The target is a DUF1801 domain-containing protein from Bacteroidota, or possibly one domain of it. Its binding site combines strand residues such as Met44, Tyr56, Tyr67 and Gln91 with loops carrying Tyr42, Asn43, Phe60 and Thr61.

Target sequence: MDKFKNTNDYLKTLDESKKEIIVRIIDTIQKTVPEAALGIAYNMPAFKYRKKPMMYFAAFTSHIGVYALPSSNTEFAQKLNAYKTGKGSIQLPLNQPIPYALIVDIARFRKEEIDALLDH

The starting design, a 69-residue minibinder: NSDNIPPKDKAFAEMMLKIPKEYEQKVAEADPGSEEGIELAEALSISRMLLLDVAEQLGLPPILRYLAQ

Modelled complex:
């Protein structure tokens, strides 16, 4: 598996169902934070906001991995009880509906966190 | 157990492992007090955190051993 140069190259590696989910996650985050820039970071789709890492995500065989740093996992701990998590990651099982509303909430929180950091 | 890990997920994690290794070299070559050196160290730290999360979820002992160093 080679490093991805852009999101289109990443999307080409996905089957149709995973591609549809990733595209919808991209659209969801972009609509929530229009100022965020989509790219590839750490070999996965990533949004940066004001040049800071905001959110990363990738499709695996059985889940979508969402990575929004440890502060997001702390903030949303109660909503995340239903999911397997790491320190800054969330596993969204593909055998369940993807919680796009939670993704909105996380994106909004990350935007606000970056604004607070950079505005002071 | 690596036999239970989907091959595509394992290959993705192994590609991710290359990223902190490349940043380790760049950090070692940069002036640690410079703006570039500080940014490279931050990128290394983030790349290791993401790889740790992926390696723990997939159960990849060689990657976990690398991160423990």
């Amino acid at each position: 598996m080679d490093k991805f140069k852009n999101t289109n190259d990443y999307l080409k590696t996905l089957d149709e169902s995973k591609k549809e989910i990733i595209v919808r996650i991209i659209d969801t985050i972009q609509k929530t934070v229009p100022e965020a820039a989509l790219g590839i970071a750490y070999n996965m789709p990533a949004f940066k906001y004001r040049k800071k890492p905001m959110m990363y995500f990738a499709a695996f065989t059985s889940h979508i991995g969402v990575y929004a740093l440890p502060s997001s996992n702390t903030e949303f701990a109660q909503k995340l009880n239903a999911y397997k998590t790491g320190k800054g990651s969330i596993q969204l099982p593909l055998n369940q509906p993807i919680p796009y509303a939670l993704i909105v909430d996380i994106a909004r929180f990350r935007k606000e966190e970056i604004d607070a950091l950079l505005d002071h | 157990n690596s036999d239970n890990i989907p091959p595509k997920d394992k290959a993705f994690a192994e590609m991710m492992l290359k990223i902190p290794k490349e940043y380790e070299q760049k950090v070692a070559e940069a002036d640690p007090g410079s703006e570039e050196g500080i940014e490279l160290a931050e990128a290394l730290s983030i790349s290791r955190m993401l790889l740790l999360d992926v390696a723990e979820q997939l159960g990849l002992p060689p990657i976990l051993r690398y991160l423990a160093q």

All structures and binding changes here are computed, not measured. Each variant makes replacements in the parent sequence, the best binder so far.

## Variant 1

Q: Binder Phe12, in helix 1, rests against target Asn43, Met44, Ala58 and Phe60. What does Phe12Gln do?

A: The modelled interaction gets weaker. Glutamine keeps only target Phe60 and picks up Met1, suggesting that this largely nonpolar patch prefers a ring.

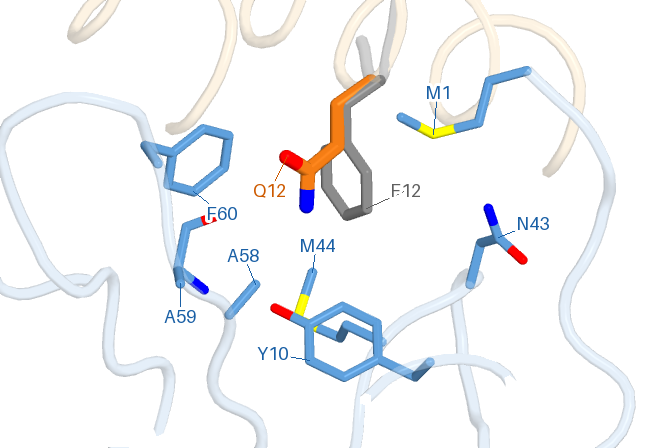
Phe12Gln near target Asn43, Met44 and Phe60, with the old side chain gray, the new one orange and target residues blue. The close-ups each come from a single predicted structure, whose polar contacts are dashed; some don't hold up in repeat predictions, and the text doesn't count them.

## Variant 2

Q: In helix 2, binder Gln57 touches target Gln91. How does Gln57Asp fare?

A: It strengthens the modelled interaction and joins the parent sequence. Aspartate hydrogen bonds to target His63, Tyr67 and Gln91, probably because its carboxylate suits these polar side chains.

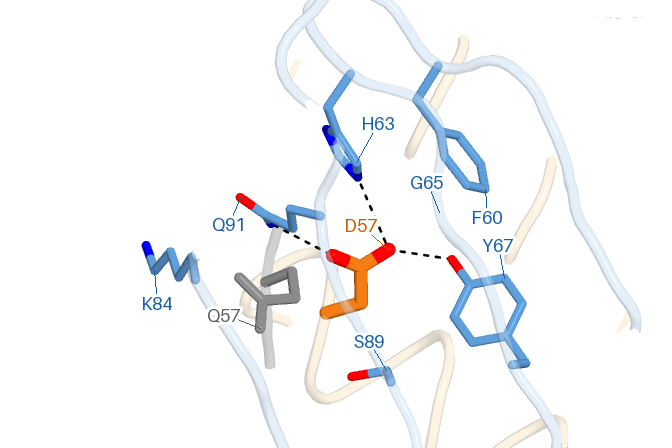
Gln57Asp with target His63, Tyr67 and Gln91.

## Variant 3

Q: Binder Met15 grazes target Asn43, Ile38 has no stable partner, and Asp53 lies against target Gly88. What about Met15Glu + Ile38Lys + Asp53Leu?

A: The modelled interaction gets stronger, and all three are kept. Leu53 adds packing against target Tyr67, Glu15 brushes target Lys3 and Asn43, and Lys38 stays clear. Leucine against a ring plausibly helps, but no single replacement can take the credit.

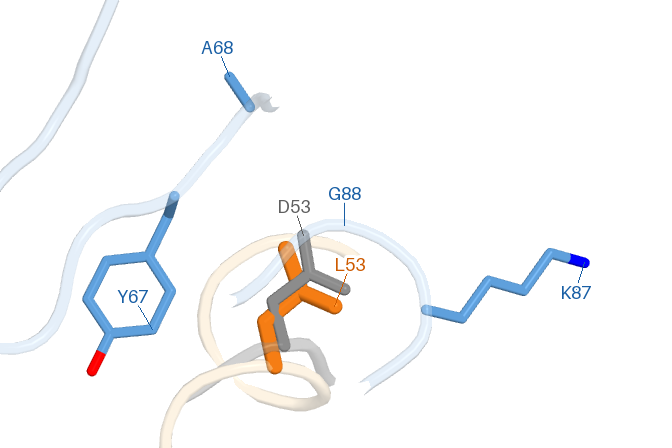
Asp53Leu beside target Tyr67 and Gly88.

## Variant 4

Q: Binder Phe12 sits against target Asn43, Met44, Ala58 and Phe60. What does Phe12Gln do in this updated parent sequence?

A: Again the modelled interaction weakens. Only target Phe60 stays in touch, so lost packing is the likely cause.

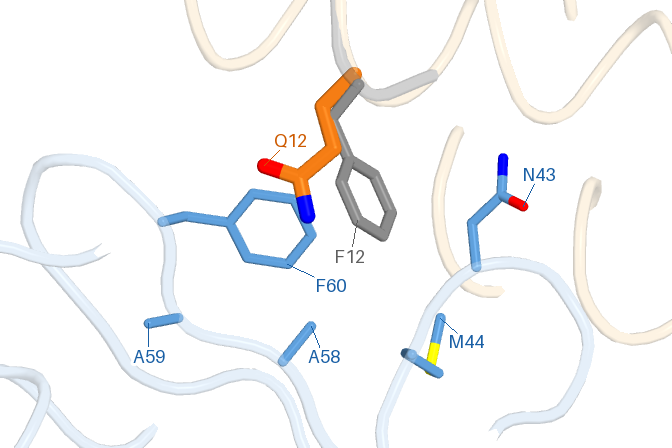
Phe12Gln among target Asn43, Met44, Ala58 and Phe60.

## Variant 5

Q: Binder Pro62, in helix 3, makes no lasting target contact. Does Pro62Asp matter?

A: The modelled interaction gets stronger, so Asp62 stays. It has no steady partner either, and the contacts leave the gain unexplained.

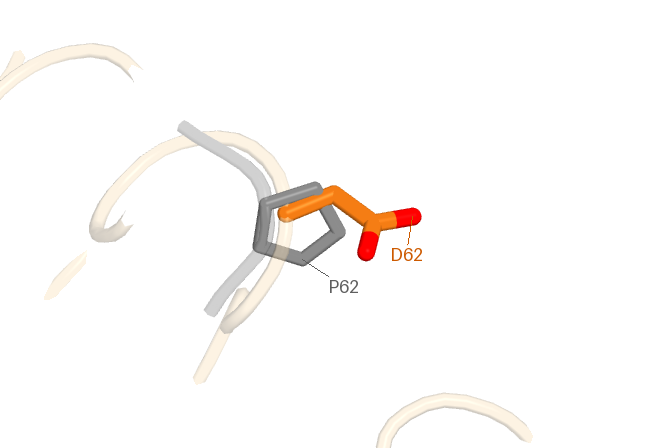
Pro62Asp, with no target residue close enough to draw.

## Variant 6

Q: Binder Asp9, in helix 1, touches target Phe60 and Thr61, hydrogen bonding to the threonine's side chain and backbone. What follows from Asp9Tyr?

A: The modelled interaction becomes far weaker, and the binder cannot be placed reliably. A bulky ring probably cannot reproduce the short carboxylate's grip on this loop.

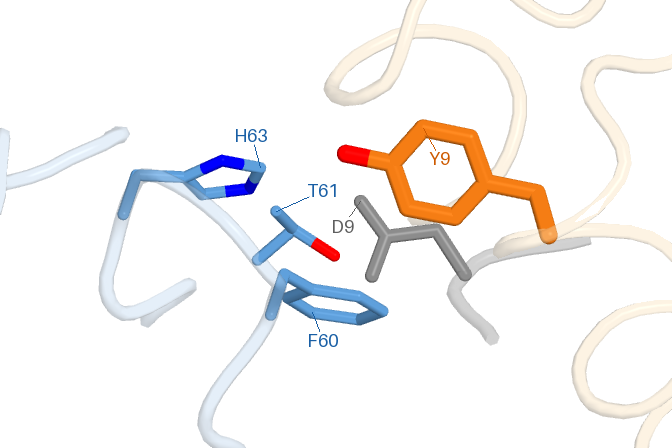
Asp9Tyr laid onto the earlier design's pose, near target Phe60, Thr61 and His63.

## Variant 7

Q: Binder Phe12 meets target Asn43, Met44 and Phe60, while Glu15 skims target Lys3 and Asn43. What does Phe12Gln + Glu15Met bring?

A: A much weaker modelled interaction. Gln12 retains only target Phe60, and Met15 just grazes target Asn43. Losing the ring probably hurts as before, though methionine may add to the drop.

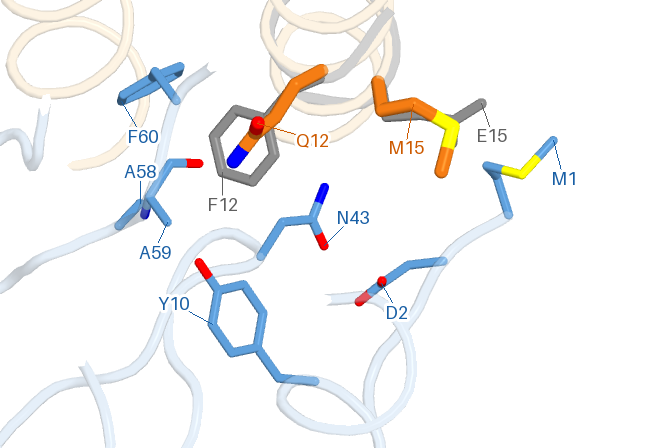
Phe12Gln + Glu15Met near target Asn43, Ala58 and Phe60.

## Variant 8

Q: Neither Lys8 nor Pro20, in binder helix 1, holds a steady target contact. How does Lys8Glu + Pro20Tyr do?

A: The modelled interaction strengthens, and both are carried forward. Glu8 brushes target Thr61 and Tyr20 stays clear, while binder Phe12 gains a backbone hydrogen bond with target Asn43. Removing a proline may let the helix settle, but the two effects cannot be separated.

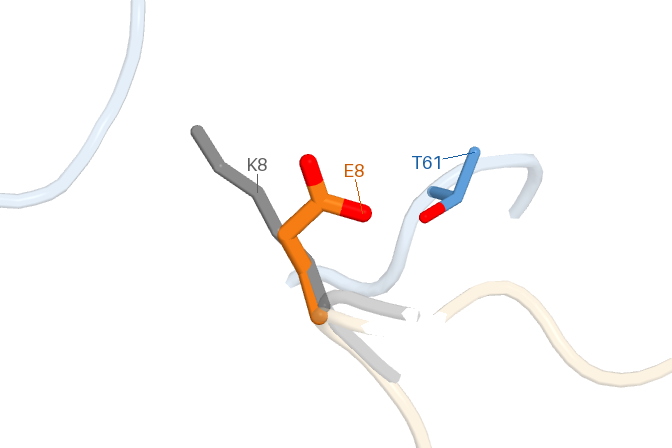
Lys8Glu beside target Thr61.

## Variant 9

Q: Binder Glu22, in helix 1, hydrogen bonds to the backbone of target Met1. What happens with Glu22Thr?

A: The modelled interaction holds about level, and the parent sequence stands. Threonine leans on target Met1 instead, so the bond seems dispensable.

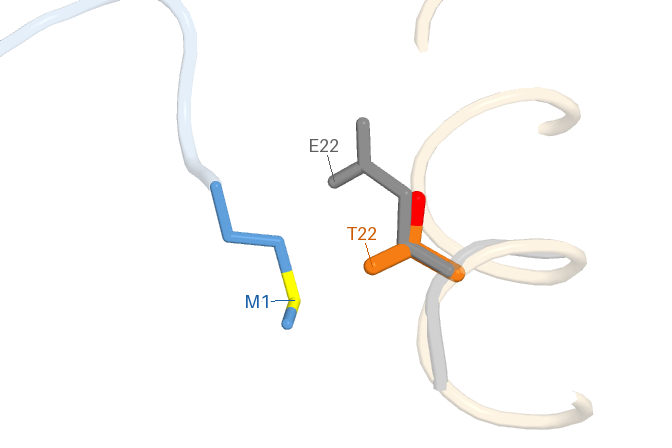
Glu22Thr next to target Met1.

## Variant 10

Q: Binder Glu15 lies against target Lys3 and Asn43. What is the effect of Glu15Gln?

A: Little changes in the modelled interaction, and Glu15 stays. Glutamine keeps target Asn43 but loses Lys3, suggesting that the charge contributes little.

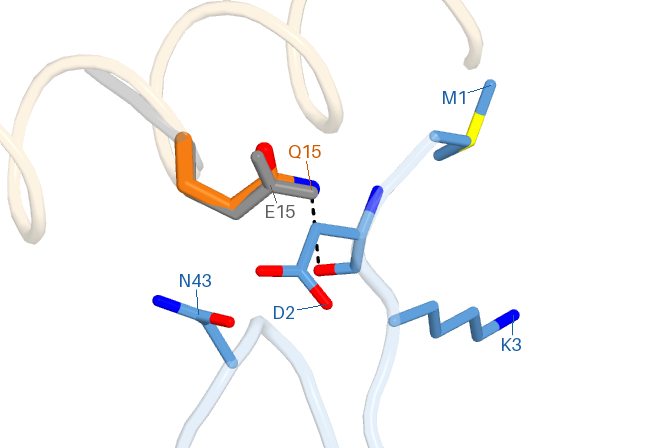
Glu15Gln with target Lys3 and Asn43.

## Variant 11

Q: Binder Glu8 grazes target Thr61, and Asp57 now hydrogen bonds to target Ser89 and touches Gln91. What about Glu8Arg + Asp57Glu?

A: The modelled interaction is about the same, so neither is kept. Arg8 hydrogen bonds to the backbone of target Thr13, and Glu57 to target His63 and Tyr67. Either acid may suit position 57, although the replacements could offset each other.

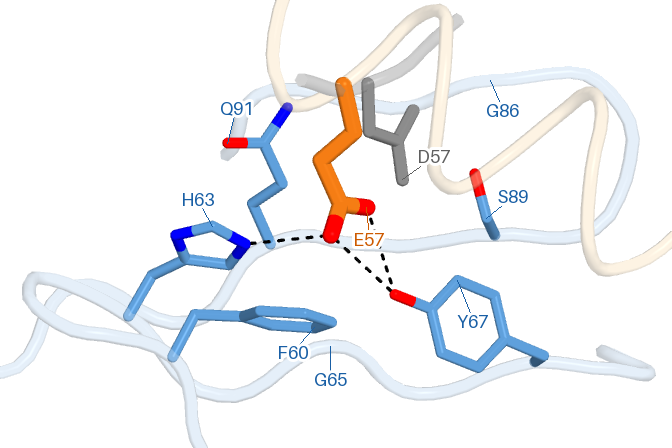
Asp57Glu among target His63, Tyr67, Ser89 and Gln91.

## Variant 12

Q: Binder Glu24, in helix 1, has no regular target partner. What does the charge reversal Glu24Lys do?

A: It leaves the modelled interaction essentially unchanged and is set aside. Lysine also stays off the target, which probably explains the tolerance.

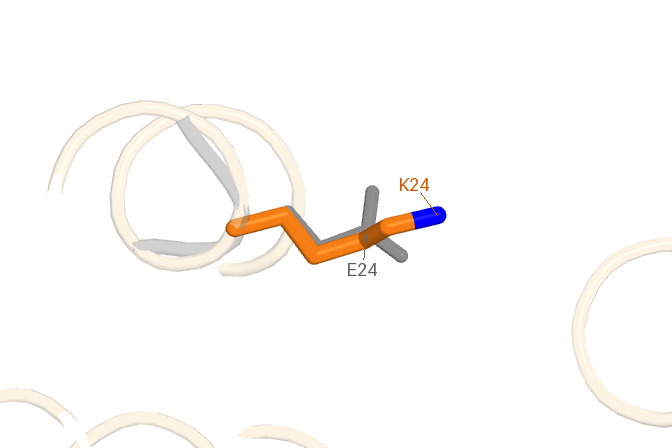
Glu24Lys, with no target residue near enough to show.

## Variant 13

Q: Binder Glu15 touches target Lys3 and Asn43, Ile19 meets target Asp2, Tyr42 and Asn43, and Glu22 bonds to target Met1. How does Glu15His + Ile19Phe + Glu22Tyr fare?

A: The modelled interaction gets weaker. His15 and Phe19 keep the old partners, and Phe19 and Tyr22 both lean on target Met1, but binder Phe12 loses its backbone hydrogen bond. Together, the rings may nudge helix 1 out of position.

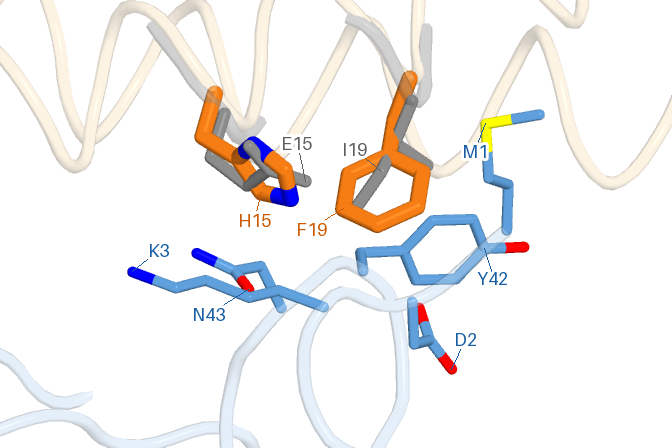
Ile19Phe + Glu15His near target Lys3, Tyr42 and Asn43.

## Variant 14

Q: Binder Met16 rests on target Met44, while Asp57 bonds to target Ser89 and touches Gln91. What comes of Met16Phe + Asp57Leu?

A: The modelled interaction weakens sharply. Phe16 adds target Tyr42, and Leu57 spreads over target Lys84, Thr85 and Ser89 through Gln91, making backbone hydrogen bonds. Losing the carboxylate or crowding helix 1, where binder Phe12 loses its backbone bond, could be responsible.

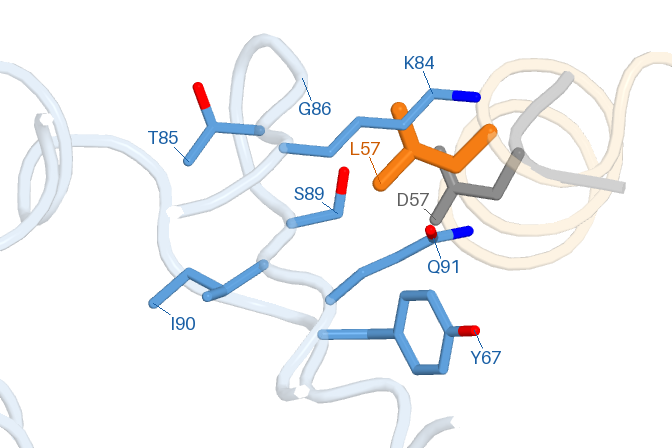
Asp57Leu beside target Lys84, Ser89 and Gln91.

## Variant 15

Q: Binder Phe12 covers target Asn43, Met44, Ala58 and Phe60. In helix 2, Ile46 meets target Tyr42 and Tyr56, and Leu53 meets target Tyr67, Gly88 and Ser89. What does Phe12Pro + Ile46Phe + Leu53Phe do?

A: The result is a far weaker modelled interaction. Pro12 loses all steady contact, while Phe46 newly reaches target Pro53, and Phe53 reaches target Leu69, Pro70 and Lys87. Proline removes the ring and may distort the helix, making it the likeliest cause, though it is not isolated.

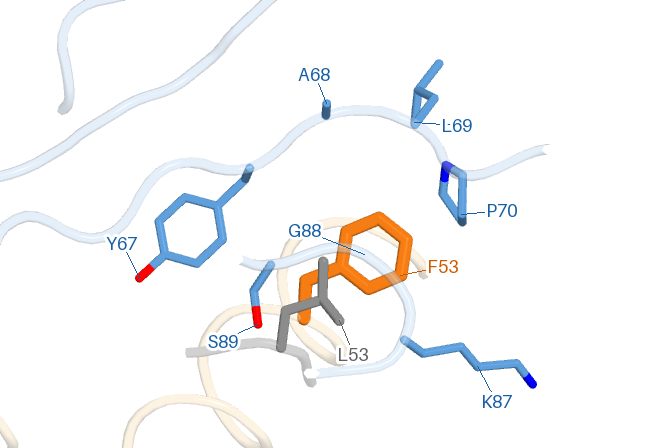
Leu53Phe with target Tyr67, Leu69, Pro70 and Gly88.

## Variant 16

Q: Binder Leu50, in helix 2, nestles against target Tyr42, Tyr56 and Tyr67. What happens with Leu50Glu?

A: The modelled interaction gets weaker. Glutamate loses target Tyr67, and placing a charge among these rings probably costs favorable contact with water.

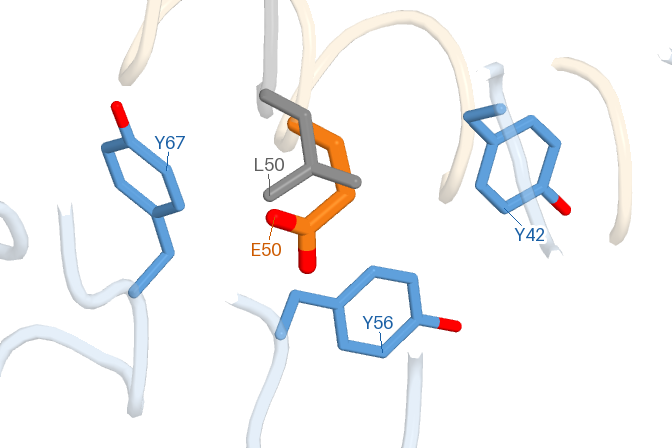
Leu50Glu among target Tyr42, Tyr56 and Tyr67.

## What this target wants

The best design is variant 8, carrying Lys8Glu + Met15Glu + Pro20Tyr + Ile38Lys + Asp53Leu + Gln57Asp + Pro62Asp. Its modelled interaction is far stronger than the starting design's, and its interface is confidently predicted.

Final sequence: NSDNIPPEDKAFAEEMLKIYKEYEQKVAEADPGSEEGKELAEALSISRMLLLLVAEDLGLPDILRYLAQ

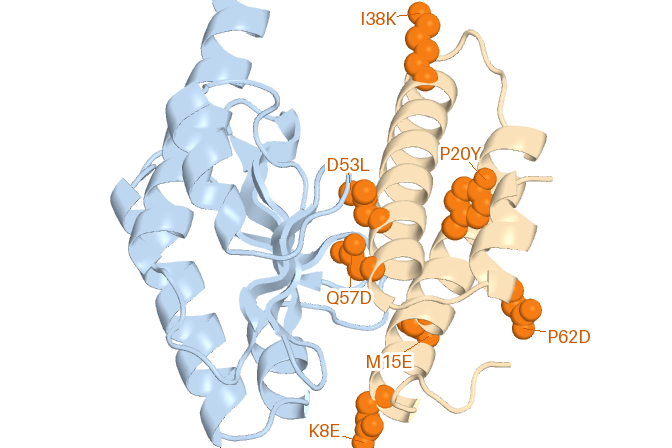
The final complex, with the target pale blue, the binder pale orange and side chains that differ from the start as orange spheres.

On binder helix 1, the predictions favor a short hydrogen bond acceptor, Asp9, at target Thr61, and an aromatic ring, Phe12, over target Met44, Ala58 and Phe60. On helix 2, they favor nonpolar Leu50 among the target's tyrosines and an acid at position 57 near target His63, Ser89 and Gln91. Binder Met16, Ile19, Ile46 and Leu53 add nonpolar packing, though none was varied alone. Binder positions 15, 22 and 24 tolerate the single polar replacements tried.

The predictions argue against glutamine at binder position 12, tyrosine at 9 and a buried acid at 50. They also discourage adding bulk just to reach more of the target, since every combination that introduced phenylalanine weakened the modelled interaction.